# Side-chain substitutions in a minibinder against an Xre family regulator

A tryptophan in a loop between two helices was the most distinctive residue of the site examined here, a lone aromatic side chain with both acidic and basic neighbors. It belonged to the target, a DNA-binding Xre family transcriptional regulator from Pseudonocardiaceae, and faced a helical minibinder of 86 residues.

Target sequence: MQIEWRLRKVMASRDIWSATELRELLMQRVGFEISLQSVSDLVKKQPVQVKMATLQALCTTLQCTPNELFGIDTPRDVSLVEPDDAKSRDET

Starting binder sequence: SNPYLEEAKRLARRLKAKLEAAGGRLPKQIADDAEDLLDDGAIFLEMVSKALAQTTSTTIRRELEARLTRFMAKLEEAIRDIEAAQ

Structure prediction before any mutation:
Amino acid sequence: MQIEWRLRKVMASRDIWSATELRELLMQRVGFEISLQSVSDLVKKQPVQVKMATLQALCTTLQCTPNELFGIDTPRDVSLVEPDDAKSRDET
Amino acid sequence: SNPYLEEAKRLARRLKAKLEAAGGRLPKQIADDAEDLLDDGAIFLEMVSKALAQTTSTTIRRELEARLTRFMAKLEEAIRDIEAAQ
């Protein structure tokens, strides 16, 4: 099971395109002091760890939930209630 | 084709050319921000292209065009930053 860090994806959905811009918004919206290098590392790399305070500041600034910042490779439930026989063959 | 999408693609190509022509002589942060904008922007433009091809909603089309306009402003700003640094 692999956790995916989705910070860049969430940033793009909010029209935020750089570490510089995210840092400014963290200060402006939350008063969260963080170095540009630390923000750049969060944006460009898969972090080994994230402090809960940093996670909270990101969620508040981006108006997102922690679930939006993480992808989880969850074992697929093979109950297969996907309605493949219920679709009228409009599958692309 | 959507004229906002085509202009955004043109500006992205122009930014990429400016970044490549600078050849590493830019402040690191200007180059890094431009690279991030281009990488994430390419994904964004592909998603917008598909959404425009699929929608019949005027409201959705206008929202996509508004997002493209804001994205183009970021591209223009990045181009200006590179030009000012050279």

All structures and changes in binding described below came from computation, not measurement.

In the starting model, Leu37, Asp40 and Phe44 of binder helix 2 joined Phe71 and Lys74 of helix 3 around this tryptophan, target Trp17, with mostly polar contacts on either side. Each trial introduced substitutions into the best binder so far, termed the parent sequence, and was judged against it. Residues belong to the binder unless attributed to the target.

## The polar contacts flanking the tryptophan

The first trial combined Asp32Glu and Asp33Ala in helix 2 with Arg67Glu in helix 3. Asp32 had rested against target Lys44, Asp33 had touched target Ser18 and hydrogen-bonded to target Thr20, and Arg67 had engaged target Asp15 and the backbone of target Ala12. For binding to the target, the combination was predicted to be very harmful. No reliable pose emerged. Charge repulsion between Glu67 and target Asp15 was a plausible, though not isolated, cause.

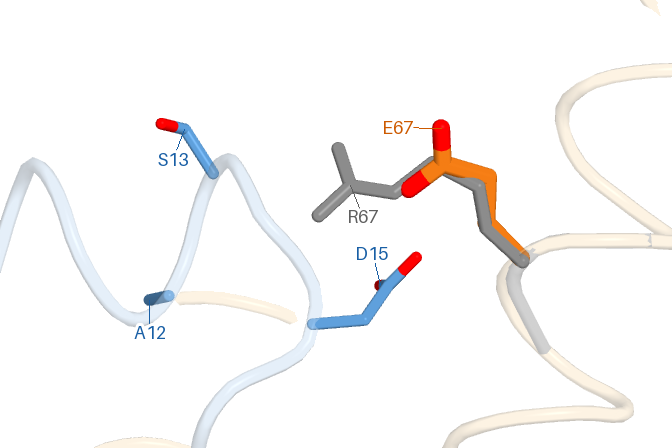
Arg67Glu overlaid on the parent pose, with the old side chain in gray, the new in orange, and target Ala12, Ser13 and Asp15 in blue. In every panel, a dashed line is a polar contact in that particular model; the discussion ignores those that don't recur across predictions.

The second trial joined Asp33Ala to Leu45Phe and Ala51Thr, at two helix 2 positions without lasting target contact. With these in place, the binder was expected to bind more loosely. Its placement was uncertain, but alanine could not have kept the side-chain hydrogen bond to target Thr20.

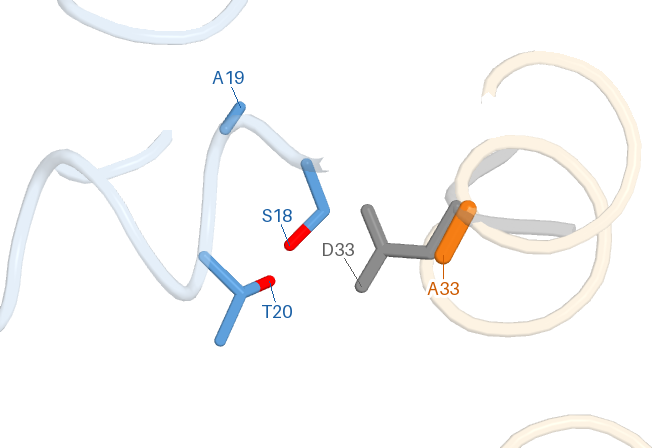
Asp33Ala overlaid on the parent pose, beside target Ser18, Ala19 and Thr20.

In the third trial, Asp33Ala accompanied Phe44Tyr and Arg62Ala. Phe44 had lain against target Trp17, whereas Arg62 in helix 3 had no regular partner on the target. Relative to the parent sequence, the set seemed in the prediction to strongly disfavor complex formation. The loss exceeded that of the preceding trial, possibly because of the added hydroxyl near the tryptophan, although no dependable structure supported this.

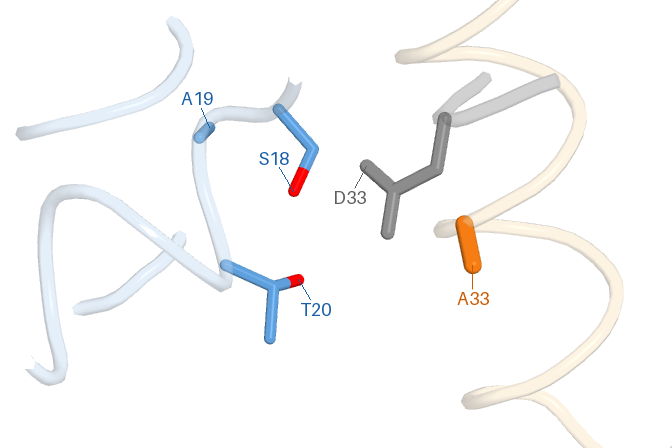
Asp33Ala with target Ser18, Ala19 and Thr20.

The fourth trial comprised Gln29Glu, Phe44Met and Lys74Leu. Gln29 in helix 2 had hydrogen-bonded to target Thr20 and touched target Leu36. The other two had bordered target Trp17, with Lys74 also pairing with target Glu21. Bearing these substitutions, the binder was computed to bind far less strongly. The complex was poorly defined, perhaps because two neighbors of the tryptophan had been reshaped at once.

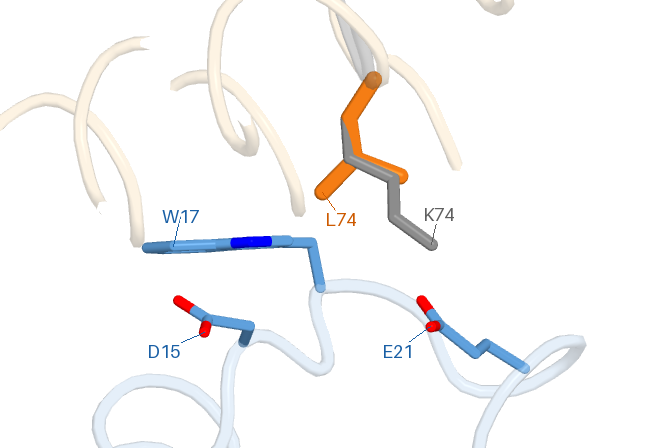
Lys74Leu superimposed on the parent pose, near target Asp15, Trp17 and Glu21.

The fifth trial tested Asp33Asn alone, opposite target Ser18 and Thr20. This substitution was predicted to harm binding, and the binder could not be placed with confidence. Since asparagine preserves the size of aspartate, the charge probably mattered. Target Thr20 lay at the start of a helix, where a carboxylate is often favorable.

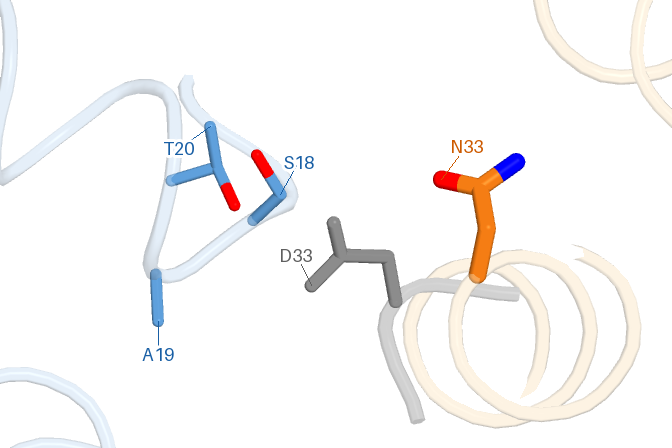
Asp33Asn beside target Ser18, Ala19 and Thr20.

## The basic residues of helix 3

The sixth trial introduced Asp32Pro, next to target Lys44, together with Arg70Tyr and Lys74Ser, at residues that had formed salt bridges with target Asp15 and Glu21, respectively. Once these were made, the modelled binder held the target much more loosely and had no clear pose. Neither salt bridge could have survived, and proline may also have distorted helix 2.

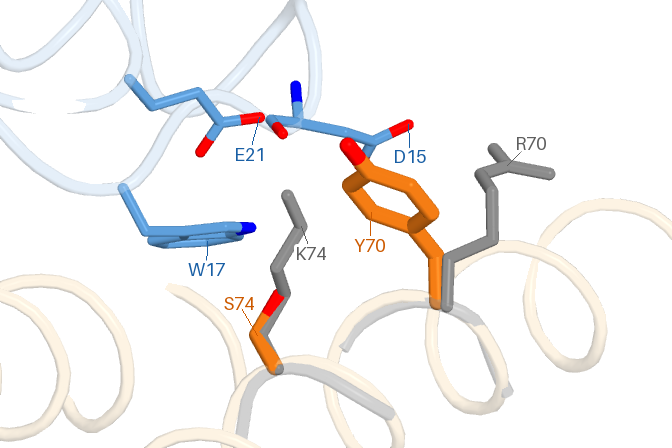
Lys74Ser and Arg70Tyr overlaid on the parent pose, with target Asp15, Trp17 and Glu21.

In the seventh trial, Gln29Met, Asp33Ile and Lys74Leu replaced the polar partners of target Thr20 and Glu21 with hydrophobic residues. Compared with the parent sequence, they were predicted to disfavor complex formation markedly. New contacts could not be assigned, but the target's polar groups may have been left unsatisfied.

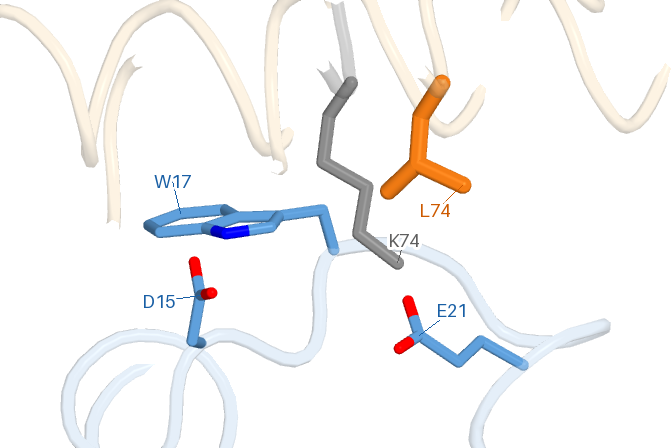
Lys74Leu near target Asp15, Trp17 and Glu21.

The eighth trial made only Arg70Met, at a residue that had shared target Asp15 with Arg67. Carrying this substitution, the binder was expected to bind less strongly. Although the pose was unresolved, the result suggested that a long neutral side chain could not stand in for the salt bridge.

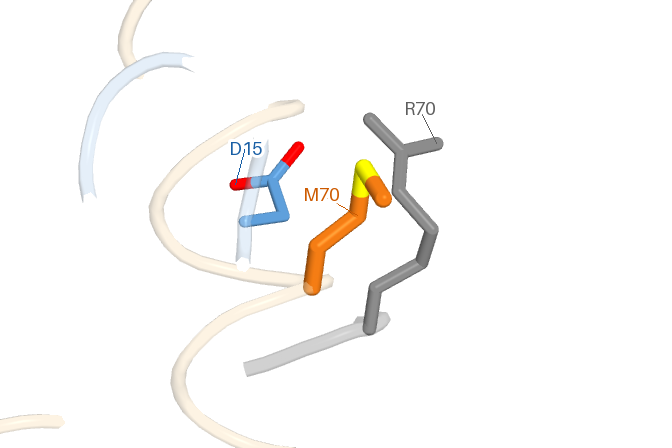
Arg70Met opposite target Asp15.

## Along helix 2

The ninth trial, Met47Asp, altered a residue that had made no persistent contact with the target. For predicted binding, the substitution was beneficial, and it entered the parent sequence. Asp47 made no persistent contact either, so the contacts did not explain the gain. Longer-range attraction to the target's basic residues was one possibility.

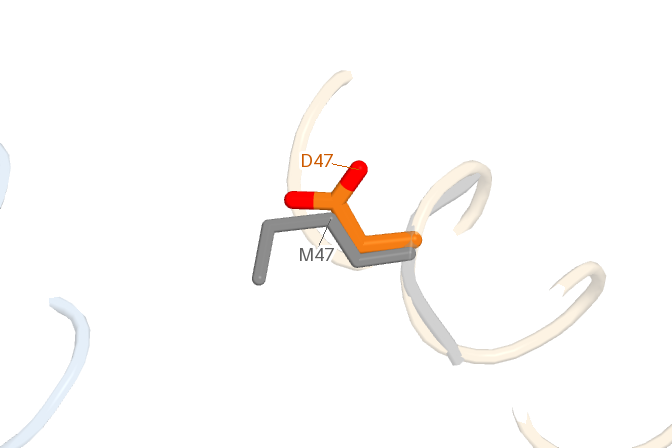
Met47Asp, with no target residue near enough to be drawn.

The tenth trial applied Asp33Asn to the new parent sequence, in which Asp33 still met target Ser18 and Thr20. With asparagine there, the binder was computed to bind far more loosely. Once more it lacked a credible pose, strengthening the inference that this position needed its carboxylate.

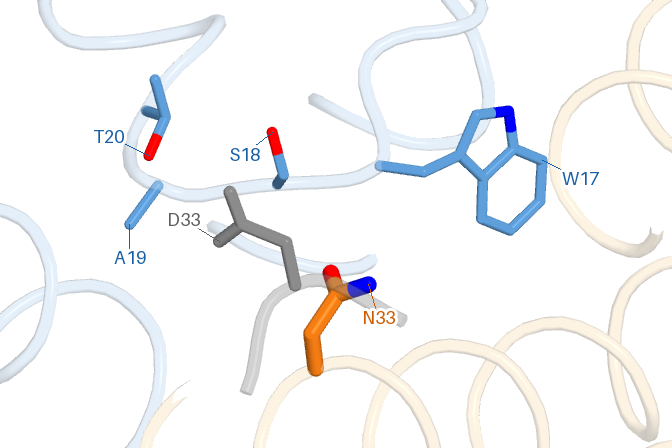
Asp33Asn with target Trp17, Ser18, Ala19 and Thr20.

The eleventh trial combined Leu37Ala and Phe44Tyr, both at contacts with target Trp17, with Arg67Lys, at the link to target Ala12 and Asp15. Against the parent sequence, the modelled variant appeared to disfavor complex formation greatly. No trustworthy arrangement was obtained. Lysine retained the charge but not the hydrogen-bonding geometry of arginine, and altered packing on the tryptophan could equally have been responsible.

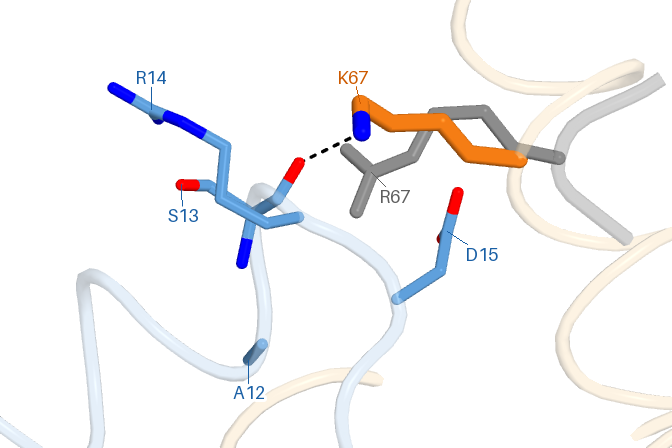
Arg67Lys beside target Ala12, Ser13, Arg14 and Asp15.

The twelfth trial, Asp32Lys, reversed the charge of a residue that now formed a salt bridge with target Lys44. Bearing this substitution, the binder was predicted to bind less strongly. Lys32 still lay against target Lys44, so an attractive pair had presumably become a repulsive one.

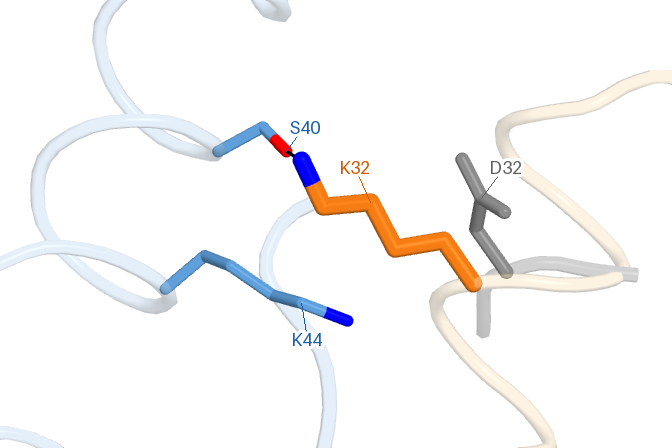
Asp32Lys with target Ser40 and Lys44.

## The residues facing the target loop

The thirteenth trial brought together Asp33Glu, Leu37Ala and Arg70His, at contacts with target Thr20, Trp17 and Asp15, respectively. The computed effect on binding was very harmful, and the binding geometry was indeterminate. Glutamate kept the charge at position 33, so its extra length, the smaller residue at 37 or the mostly neutral histidine might each have contributed.

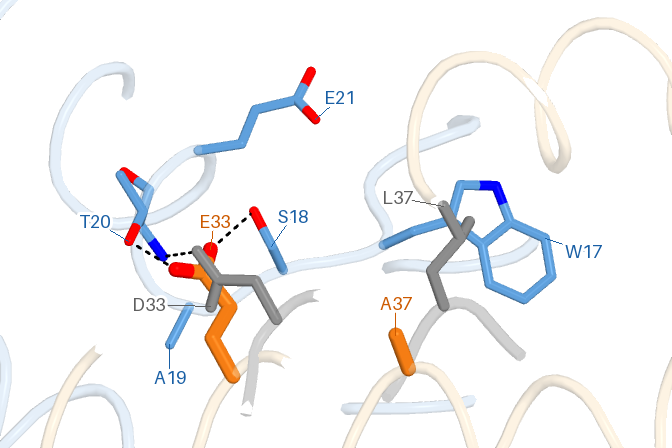
Asp33Glu and Leu37Ala facing the target segment from Trp17 to Glu21.

The fourteenth trial changed the same contacts through Asp33Met, Leu37Gly and Arg70Ala. Once so altered, the binder was expected to bind much more loosely. No convincing complex formed in the model, plausibly because two polar interactions were removed while glycine gave up both packing and helix stability.

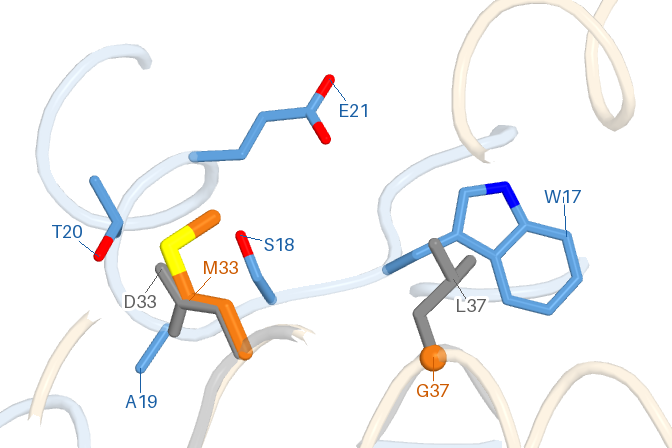
Asp33Met and Leu37Gly superimposed on the parent pose, along target Trp17 to Glu21.

The fifteenth trial combined Asp33Leu, opposite target Thr20, with Phe44Tyr and Phe71Val, at the two rings that had met target Trp17. Relative to the parent sequence, these were predicted to disfavor complex formation strongly, leaving the pose in doubt. Every variant containing Phe44Tyr had thus fared poorly, but always with other substitutions that could account for the loss.

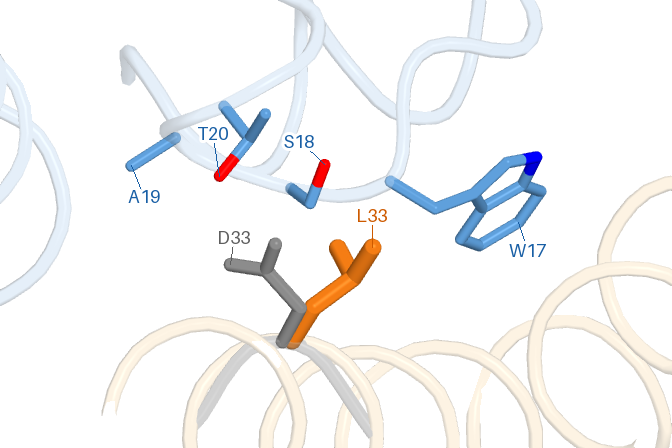
Asp33Leu overlaid on the parent pose, near target Trp17, Ser18, Ala19 and Thr20.

The sixteenth trial isolated one of those rings with Phe71Ala. With this substitution, the modelled binder bound far less strongly and could not be positioned reliably. A methyl group probably could not replace the broad surface that phenylalanine had offered to target Trp17, and the binder's own helix packing may also have suffered.

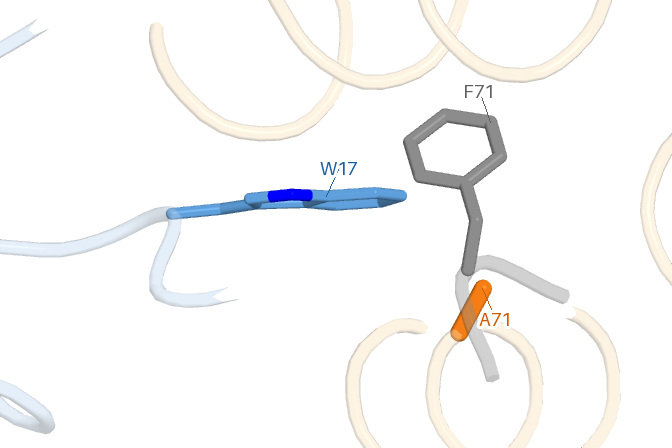
Phe71Ala beside target Trp17.

## The middle of helix 2, opposite target Arg8

The seventeenth trial comprised Ala21Arg, Gln29Glu and Asp40Ile. Ala21 in helix 1 had no stable target contact, Gln29 had met target Thr20 and Leu36, and Asp40 had paired with target Arg8 while lying against target Trp17. For binding to the target, the combination was predicted to be highly beneficial, and all three substitutions were carried forward.

Ile40 nestled among target Arg8, Met11, Ala12 and Trp17, whereas Arg21 found no regular partner and Glu29 only grazed target Thr20. Asp36 lost its salt bridge to target Arg8 but gained contact with target Ser18 and a hydrogen bond to the backbone of target Ala19. Leu37 and target Trp17 formed a hydrogen bond between their backbones, and Lys74 parted from target Glu21. Isoleucine probably suited this largely nonpolar patch better than a carboxylate and let helix 2 settle against the loop, although no variant tested it alone.

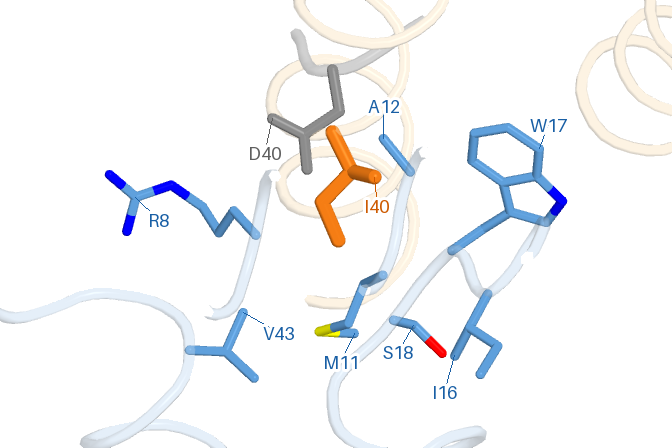
Asp40Ile among target Arg8, Met11, Ala12, Ile16, Trp17, Ser18 and Val43.

The eighteenth trial introduced Asp36Ala, Asp39Phe and Arg67His. Asp36 had engaged target Ser18, Ala19 and Lys44, Asp39 had paired with target Arg8, and Arg67 had held target Asp15 and the backbone of target Ala12 and Ser13. With these changes, the binder was computed to bind much more loosely.

Ala36 only brushed the target, Phe39 leaned on target Lys44, and His67 kept the bond to target Ala12 without the salt bridge. The backbone bond of Leu37 disappeared, as did a contact between Ile43 and target Ala12. Asp32 and Glu35 now reached target Lys44, and Ile40 reached target Val43, but these gains apparently did not offset the lost polar network.

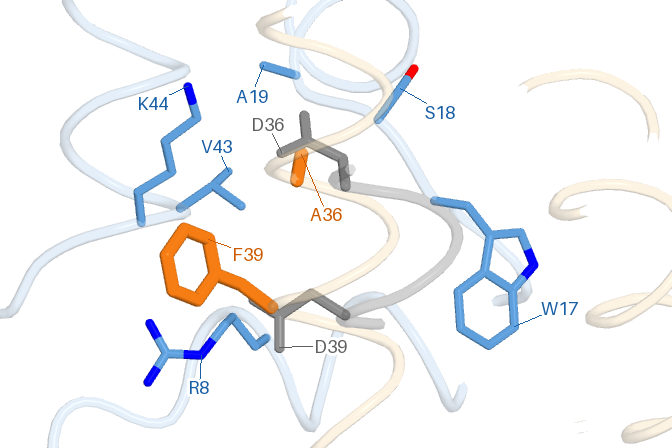
Asp36Ala and Asp39Phe with target Arg8, Trp17, Ser18, Ala19, Val43 and Lys44.

## The interface as a whole

The best design was that of the seventeenth trial, carrying Ala21Arg, Gln29Glu, Asp40Ile and Met47Asp. It was predicted to bind far better than the starting design, and its interface was modelled with confidence.

Final binder sequence: SNPYLEEAKRLARRLKAKLERAGGRLPKEIADDAEDLLDIGAIFLEDVSKALAQTTSTTIRRELEARLTRFMAKLEEAIRDIEAAQ

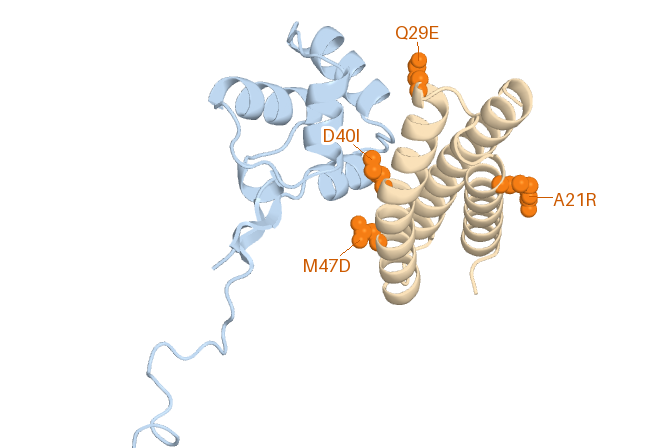
The final complex, with the target in pale blue, the binder in pale orange, and side chains that differ from the start as orange spheres.

The predictions favored a nonpolar enclosure for target Trp17, built from Leu37, Ile40, Phe44, Phe71 and the long side chain of Lys74, with the most direct evidence for a large residue at position 71. Ile40 and Ile43 extended this surface onto the target helix around Ala12. Around it, they favored complementary polar groups: Asp33 for target Thr20, Asp36 for target Lys44 and the backbone of target Ala19, Asp39 for target Arg8, and arginines at 67 and 70 for target Asp15. Asp47 also formed a salt bridge with target Lys9 in the final model.

Single substitutions argued against neutralizing position 33 or 70, placing a positive charge at 32, or removing the ring at 71. Combined substitutions argued, less directly, against shrinking Leu37 or replacing Asp36, Phe44 or Arg67. Overall, the predictions favored added hydrophobic bulk where it faced the nonpolar patch beside the tryptophan, provided that the surrounding charged contacts were largely preserved.